# Nanobody recognition of a PemK/MazF family toxin

The target was a type II toxin-antitoxin system PemK/MazF family toxin from Candidatus Microthrix sp.

Target sequence: MIARGRIWWTRLDKVRPAVIVSSDDVCDLEFWQIHVAPITSAAWHEDFPASVPVRLVEVSSSSYVSTLDTQLVARSHLVEHIGQLSSVEMQAVDAALRSVLGL

Starting nanobody, numbered sequentially rather than by an antibody scheme: QVQLQESGGGLVQAGSSLRLACAATGSIDDIIKMGWYRQAPGKQRGMVAIISSEGFIKYADSVKGRFTISRDNAKNTVYLQMNSLKPEDTATYYCHARIVNEVGGELIAEDYWGQGTQVTVSS

Predicted complex (target, then binder):
Amino acid sequence: MIARGRIWWTRLDKVRPAVIVSSDDVCDLEFWQIHVAPITSAAWHEDFPASVPVRLVEVSSSSYVSTLDTQLVARSHLVEHIGQLSSVEMQAVDAALRSVLGL
Amino acid sequence: QVQLQESGGGLVQAGSSLRLACAATGSIDDIIKMGWYRQAPGKQRGMVAIISSEGFIKYADSVKGRFTISRDNAKNTVYLQMNSLKPEDTATYYCHARIVNEVGGELIAEDYWGQGTQVTVSS
Repeated sequence: MIARGRIWWTRLDKVRPAVIVSSDDVCDLEFWQIHVAPITSAAWHEDFPASVPVRLVEVSSSSYVSTLDTQLVARSHLVEHIGQLSSVEMQAVDAALRSVLGL
Repeated sequence: QVQLQESGGGLVQAGSSLRLACAATGSIDDIIKMGWYRQAPGKQRGMVAIISSEGFIKYADSVKGRFTISRDNAKNTVYLQMNSLKPEDTATYYCHARIVNEVGGELIAEDYWGQGTQVTVSS
């Protein structure tokens, strides 16, 4: 299921979790690539407003969506669906994306 | 085509330490996660510790603070440092990996298991 807010194991530089940040309209376009934001455990993300804390079921409580590191990936790089961000978490991601893009 | 080889088990006294290792070999494109599960006689196999490709770690409550999982990415090897061992830790310890390979033009994730290594903790 490829939709905004869905979390996937995604092949980037390596296979890591990432959340889909493309709109649902873009997700519905078969030929179009998908923008994702990687999820990381790196502590230096804690102090930056572009790093949004999120909860992953398979990991410790220290997980962050990195909105400065959004990447365009082919749909074939989406390996395995993990879950979905809550509406509160996705609202925070939306706010961070607007901030980093000057919107 | 993927093999997991565990090592480091044995018989130790309570309070001792052991270090388990598991090396993954064969056709490996990407590893999503590796970890350790254990099964005592008459019990179901349960998660002990998992480490993901991004370095995310999860522990079973019963081992938090005593066990530490780590990984050597260059060797596709995961380690479990087991400190302050208790008789309740006695079990067969199994290595697990979820590995992605390209098969027929598709990325396929599959689970692999080792044959197990015995850990026995005497009081």

All structures and binding outcomes described here were computed, and none was measured.

## 1. Arginine 98 to glutamine

Changing arginine 98 to glutamine in CDR3 made the nanobody a poorer predicted binder than the starting design. Arg98 had formed a salt bridge with the target's Glu80. The variant could not be placed reliably on the target, but losing that charge pair was a plausible cause.

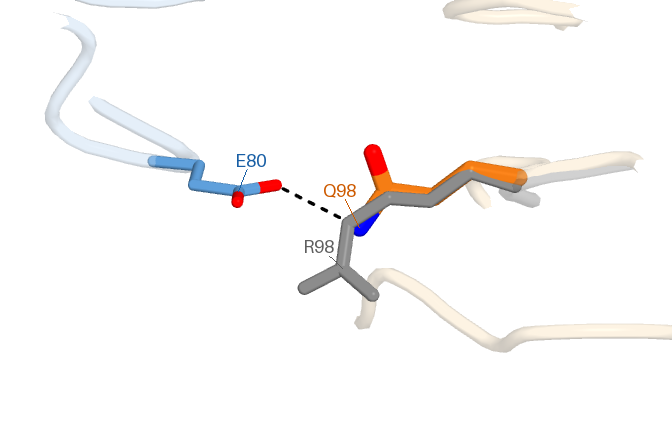
Arginine 98 to glutamine near target Glu80, with the old side chain gray, the new one orange and target residues blue. Only one of the repeated predictions is pictured each time, with dashes for its possible hydrogen bonds; some don't hold up in repeat predictions, and the text doesn't count them.

## 2. Isoleucine 57 to tryptophan

Mutating isoleucine 57 to tryptophan in CDR2 gave a better predicted binder, which became the best design so far. Ile57 had made a backbone-to-backbone hydrogen bond with target Ser60. Tryptophan kept it, added backbone hydrogen bonding to Ser61 and lay against both serines, while the binder's Lys58 gained contact with target Val59. The broad ring probably helped seat CDR2 along this loop.

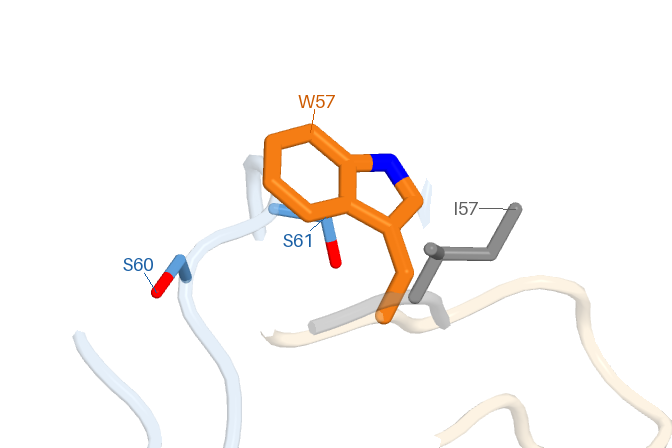
Isoleucine 57 to tryptophan beside target Ser60 and Ser61.

## 3. Phenylalanine 56 to isoleucine

The CDR2 mutation of phenylalanine 56 to isoleucine produced a poorer predicted binder. Phe56 had nestled among target Pro17, Ile39, Thr40, Ser41, Leu56, Val59 and Ser63, whereas isoleucine reached only Val59. The shorter, branched side chain apparently left this pocket underfilled, a loss that small gains elsewhere did not offset.

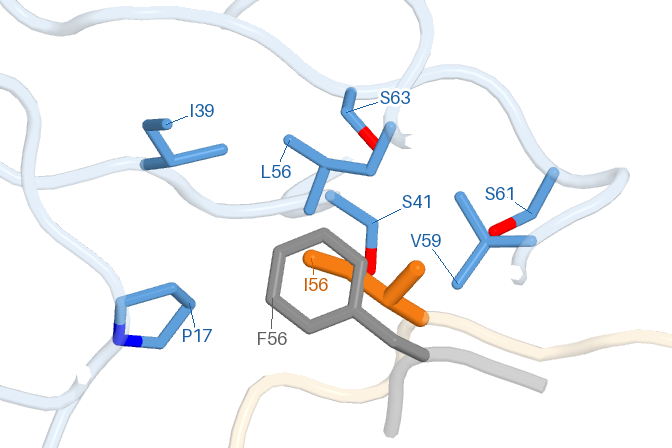
Phenylalanine 56 to isoleucine among target Pro17, Ile39, Ser41, Leu56, Val59 and Ser63.

## 4. Serine 53 to arginine

With serine 53 changed to arginine in CDR2, the nanobody was a poorer predicted binder. Serine had only grazed target Lys14 and Val15. Arginine pressed against Lys14, bringing positive charges together, and the binder's Lys33 lost its salt bridge to target Glu58. Repulsion probably outweighed the added contact.

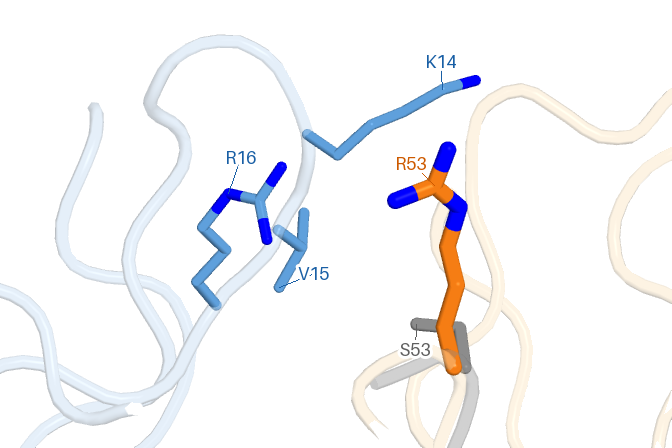
Serine 53 to arginine near target Lys14, Val15 and Arg16.

## 5. Aspartate 30 to leucine

Replacing aspartate 30 with leucine in CDR1 yielded a poorer predicted binder. Aspartate had rested against target Val15. Leucine touched both Val15 and Arg11, but the binder's Leu107 lost contact with target Val79. A wholly nonpolar side chain may have been ill suited to this partly charged surface.

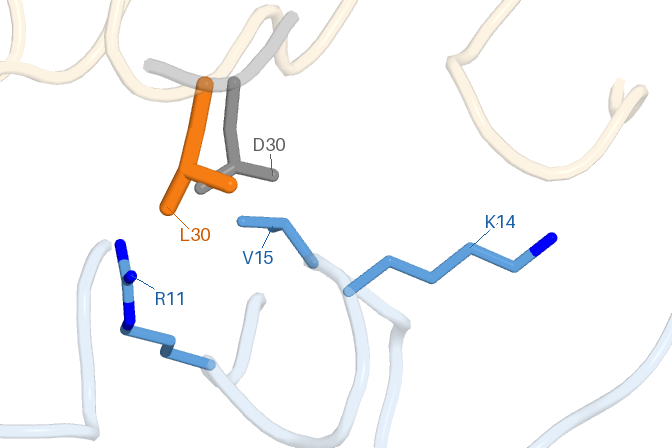
Aspartate 30 to leucine near target Arg11, Lys14 and Val15.

## 6. Tryptophan 57 to asparagine

The variant changing tryptophan 57 to asparagine was a poorer predicted binder. Asparagine still hydrogen-bonded to target Ser60, but lost the packing against Ser60 and Ser61 and the bonds to Ser61. Although the loop was polar, covering it seemed to matter more than matching its polarity.

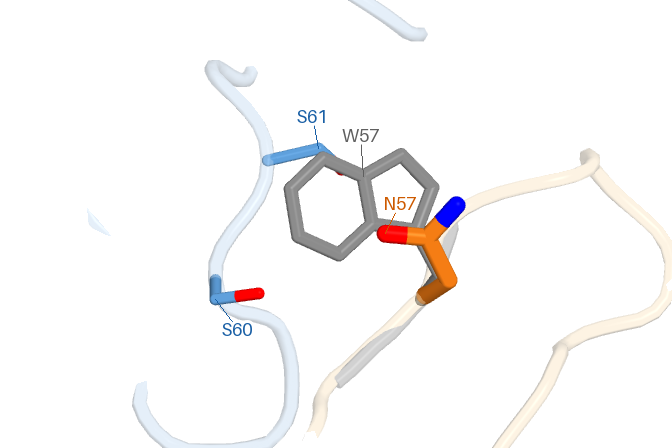
Tryptophan 57 to asparagine beside target Ser60 and Ser61.

## 7. Serine 52 to methionine

Changing serine 52 to methionine in CDR2 made a better predicted binder, and the mutation was kept alongside Trp57. Serine had scarcely reached target Trp9, whereas methionine packed against Trp9, Glu58 and Val59. The binder's Ser53 also met Trp9, although its Lys58 lost contact with Val59. The flexible, hydrophobic side chain probably filled space that serine had left empty.

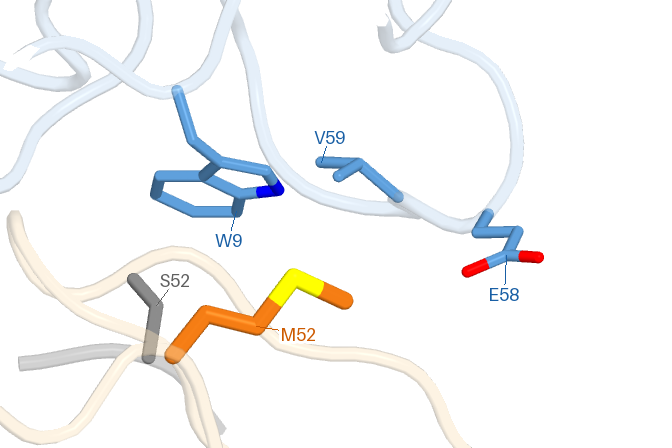
Serine 52 to methionine among target Trp9, Glu58 and Val59.

## 8. Lysine 58 to arginine

Mutating lysine 58 to arginine in CDR2 gave a comparable predicted binder, and lysine was retained. Both long, positively charged side chains lay against the target's Glu58, so the exchange altered little.

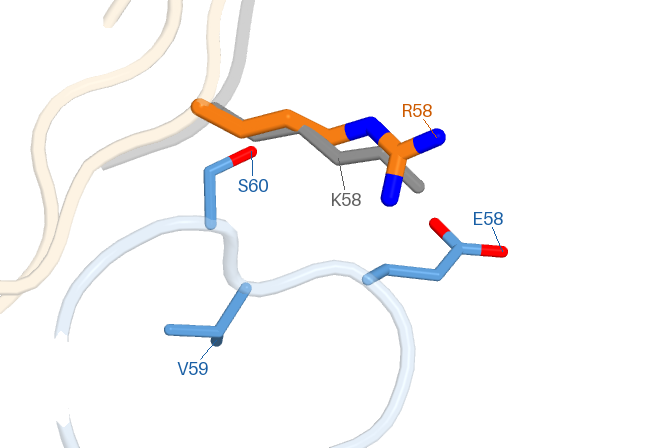
Lysine 58 to arginine near target Glu58, Val59 and Ser60.

## 9. Glutamate 54 to tryptophan, glycine 55 to arginine and alanine 109 to proline

Together, glutamate 54 to tryptophan and glycine 55 to arginine in CDR2, with alanine 109 to proline in CDR3, made a far poorer predicted binder. Glu54 had formed a salt bridge with target Arg16 and a backbone hydrogen bond to Ser41. Gly55 had brushed target Ser41 and Ser61, and Ala109 had brushed Val79 and Glu80. No dependable model of the complex emerged. Lost charge pairing, crowding or backbone strain could each have contributed.

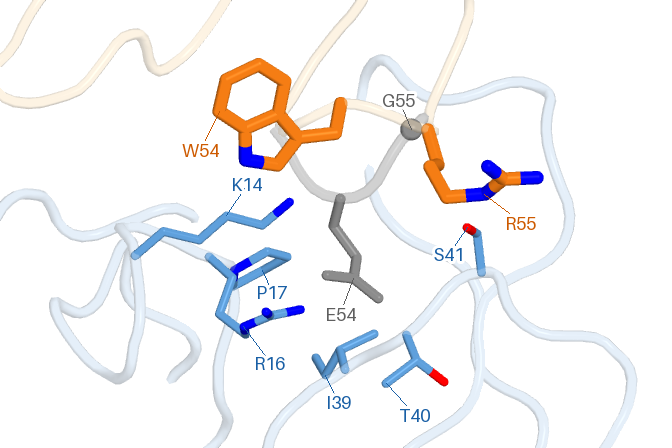
Glutamate 54 to tryptophan and glycine 55 to arginine, overlaid on the earlier design's pose near target Lys14, Arg16, Pro17, Thr40 and Ser41.

## 10. Isoleucine 32 to leucine, tyrosine 59 to threonine and alanine 109 to tyrosine

Combining isoleucine 32 to leucine in CDR1, tyrosine 59 to threonine in CDR2 and alanine 109 to tyrosine in CDR3 gave a much poorer predicted binder. Ile32 had packed against target Trp9, while the binder's Tyr59 and Ala109 had made only glancing contacts. The variant's placement was uncertain, and the earlier contacts did not reveal which mutation was responsible.

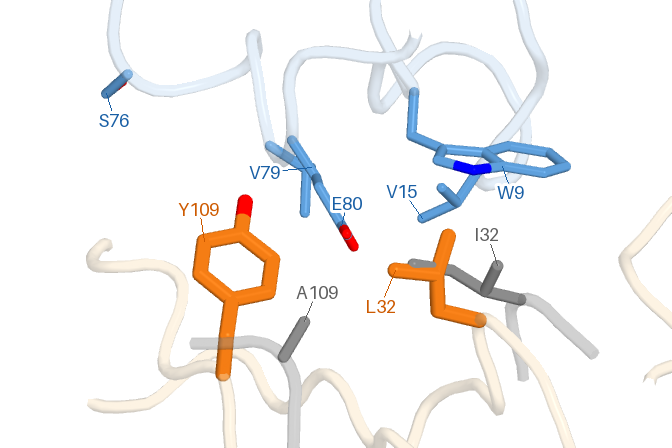
Isoleucine 32 to leucine and alanine 109 to tyrosine near target Trp9, Val15, Ser76, Val79 and Glu80.

## 11. Isoleucine 32 to tyrosine

The mutation of isoleucine 32 to tyrosine produced a better predicted binder and was carried forward. Isoleucine had contacted only target Trp9. Tyrosine spanned Trp9, Val15 and Val79 and hydrogen-bonded to Glu80. The binder's Lys33 also gained contact with Trp9 and a salt bridge to Glu80, although its Ser53 and Leu107 lost some packing. A ring tipped with a hydroxyl appeared well matched to a hydrophobic patch bordered by an acid.

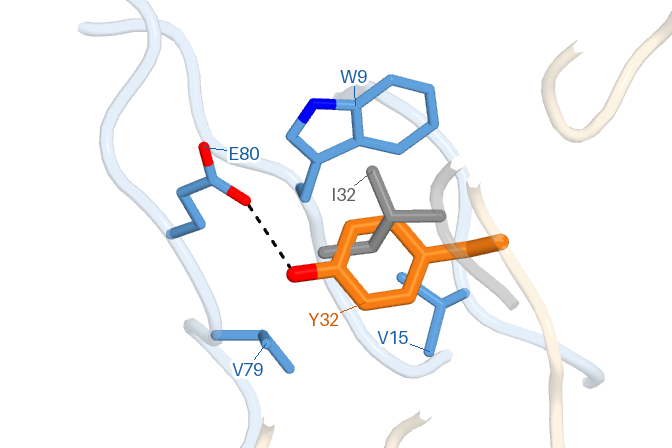
Isoleucine 32 to tyrosine among target Trp9, Val15, Val79 and Glu80.

## 12. Aspartate 30 to histidine

Changing aspartate 30 to histidine left the nanobody about as good a predicted binder, so aspartate stayed. Histidine kept the packing against target Val15 but lost the hydrogen bond that aspartate by then made to its backbone. Taken with the leucine variant, this suggested that polarity mattered more here than negative charge.

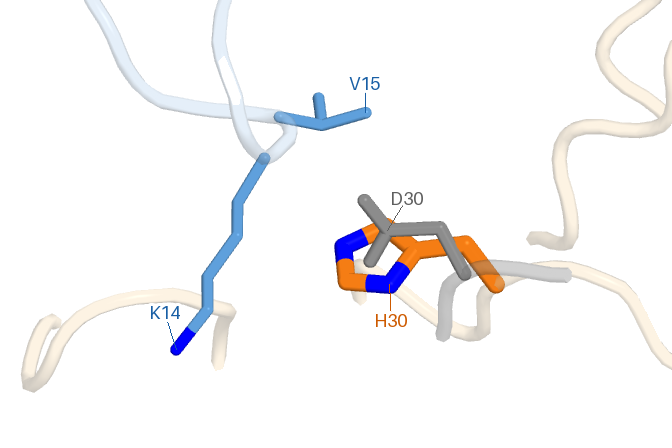
Aspartate 30 to histidine near target Lys14 and Val15.

## 13. Tyrosine 32 to leucine

Replacing tyrosine 32 with leucine resulted in a far poorer predicted binder. Leucine still touched target Trp9 and Val15, but no longer reached Val79 or bonded to Glu80. The binder's Lys33 also lost its contacts with Trp9 and Glu80. Tyrosine thus seemed to support a local network that hydrophobic packing alone could not sustain.

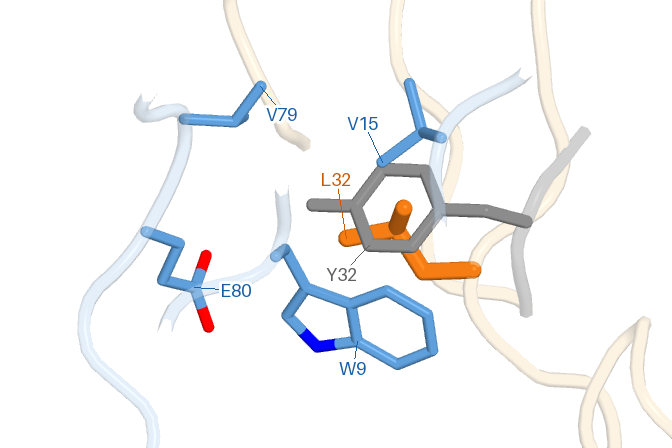
Tyrosine 32 to leucine among target Trp9, Val15, Val79 and Glu80.

## 14. Aspartate 29 to glutamate, serine 53 to asparagine and valine 103 to isoleucine

The variant carrying aspartate 29 to glutamate in CDR1, serine 53 to asparagine in CDR2 and valine 103 to isoleucine in CDR3 was a better predicted binder, and all three mutations were kept. Asp29 had lacked a stable contact, whereas the longer glutamate formed a salt bridge with target Arg11. Asn53 preserved serine's hydrogen bond to the target's Val15 backbone and packed against Lys14 without arginine's positive charge. Neither residue at 103 engaged the target consistently. The new contacts could explain the gain, but no mutation was tested alone.

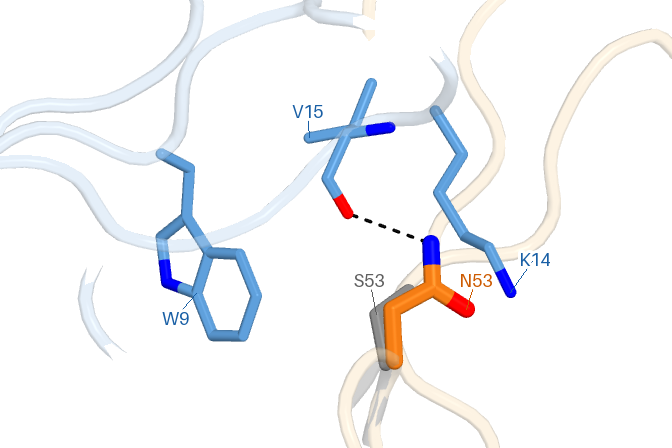
Serine 53 to asparagine near target Trp9, Lys14 and Val15.

## 15. Leucine 107 to valine

Shortening leucine 107 to valine in CDR3 gave a poorer predicted binder. Leucine had packed against target Arg11 and His77, while valine touched only Arg11. The extra length was probably needed to span them.

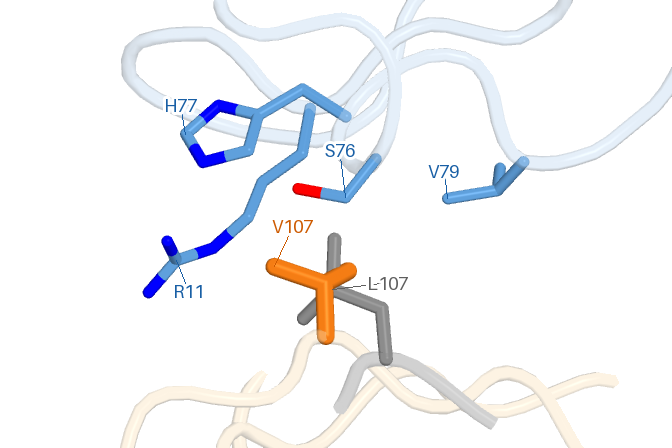
Leucine 107 to valine near target Arg11, Ser76, His77 and Val79.

## 16. Tryptophan 57 to isoleucine

Reverting tryptophan 57 to isoleucine made a poorer predicted binder. The backbone hydrogen bond to target Ser60 survived, but the packing against Ser60 and Ser61 and the bond to Ser61 did not. The binder's Lys58 also lost its contacts with target Val57 and Val59. Tryptophan's advantage therefore persisted after the intervening mutations.

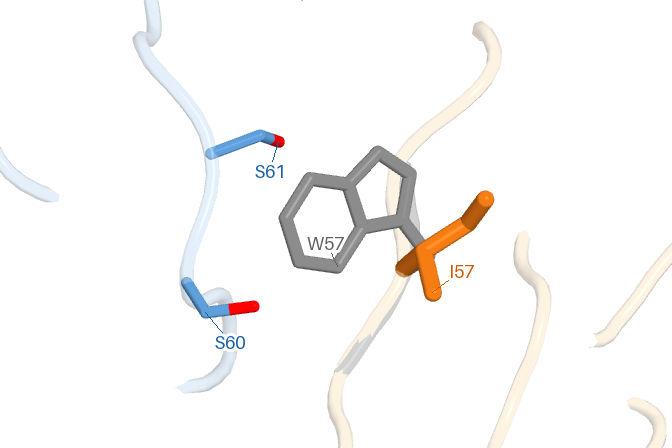
Tryptophan 57 to isoleucine beside target Ser60 and Ser61.

## 17. Tyrosine 32 to tryptophan, glycine 55 to tyrosine and glutamate 102 to glutamine

With tyrosine 32 changed to tryptophan, glycine 55 to tyrosine and CDR3 glutamate 102 to glutamine, the nanobody was a much poorer predicted binder. The mutations removed the tyrosine bonded to target Glu80, added bulk near target Ser41 and Ser61, and neutralized a salt-bridge partner of target Arg11. No reliable binding arrangement was found, and their effects could not be separated.

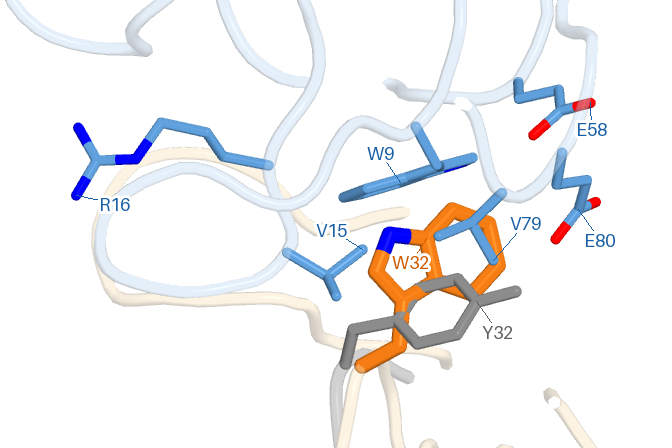
Tyrosine 32 to tryptophan, overlaid on the earlier design's pose near target Trp9, Val15, Val79 and Glu80.

## What the predictions favored

Variant 14 was the best overall, a far better predicted binder than the starting design, with a confidently modelled interface. It carried the new residues Glu29, Tyr32, Met52, Asn53, Trp57 and Ile103.

Final sequence: QVQLQESGGGLVQAGSSLRLACAATGSIEDIYKMGWYRQAPGKQRGMVAIIMNEGFWKYADSVKGRFTISRDNAKNTVYLQMNSLKPEDTATYYCHARIVNEIGGELIAEDYWGQGTQVTVSS

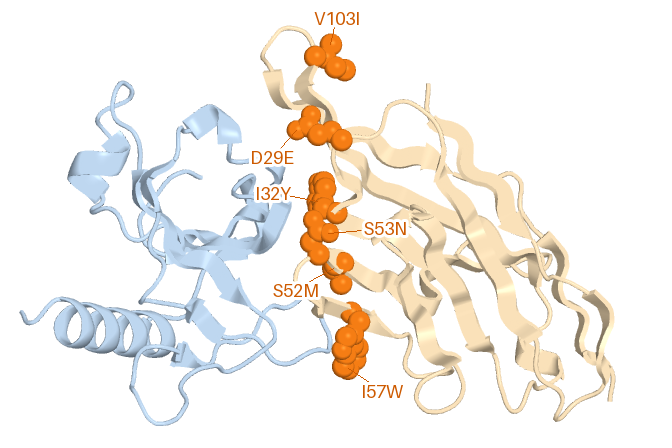
The final complex, with the target pale blue, the binder pale orange and side chains that differ from the start as orange spheres.

The predictions favored large, well-fitted side chains at the core. The binder's Phe56 filled the pocket around target Pro17, Ile39 and Val59, and its Trp57 covered the Ser60–Ser61 loop. Its Tyr32 linked the target's Trp9, Val15 and Val79 patch to Glu80, its Met52 spanned Trp9 and Val59, and its Leu107 reached Arg11 and His77. Smaller residues fared worse at each of these positions.

Around this core, the favored design paired opposite charges. The binder's Glu29 and Glu102 faced target Arg11, and its Glu54 faced Arg16, although none was tested singly. Its Lys33 and Arg98 paired with target Glu80, and Lys33 also with Glu58. Binder position 30 accepted aspartate or histidine, and position 58 lysine or arginine.

The predictions argued against leucine at binder position 30, neutralizing Arg98, and placing arginine at 53 beside target Lys14. Replacing binder Gly55 or Ala109 also warranted caution, though those mutations appeared only in combinations.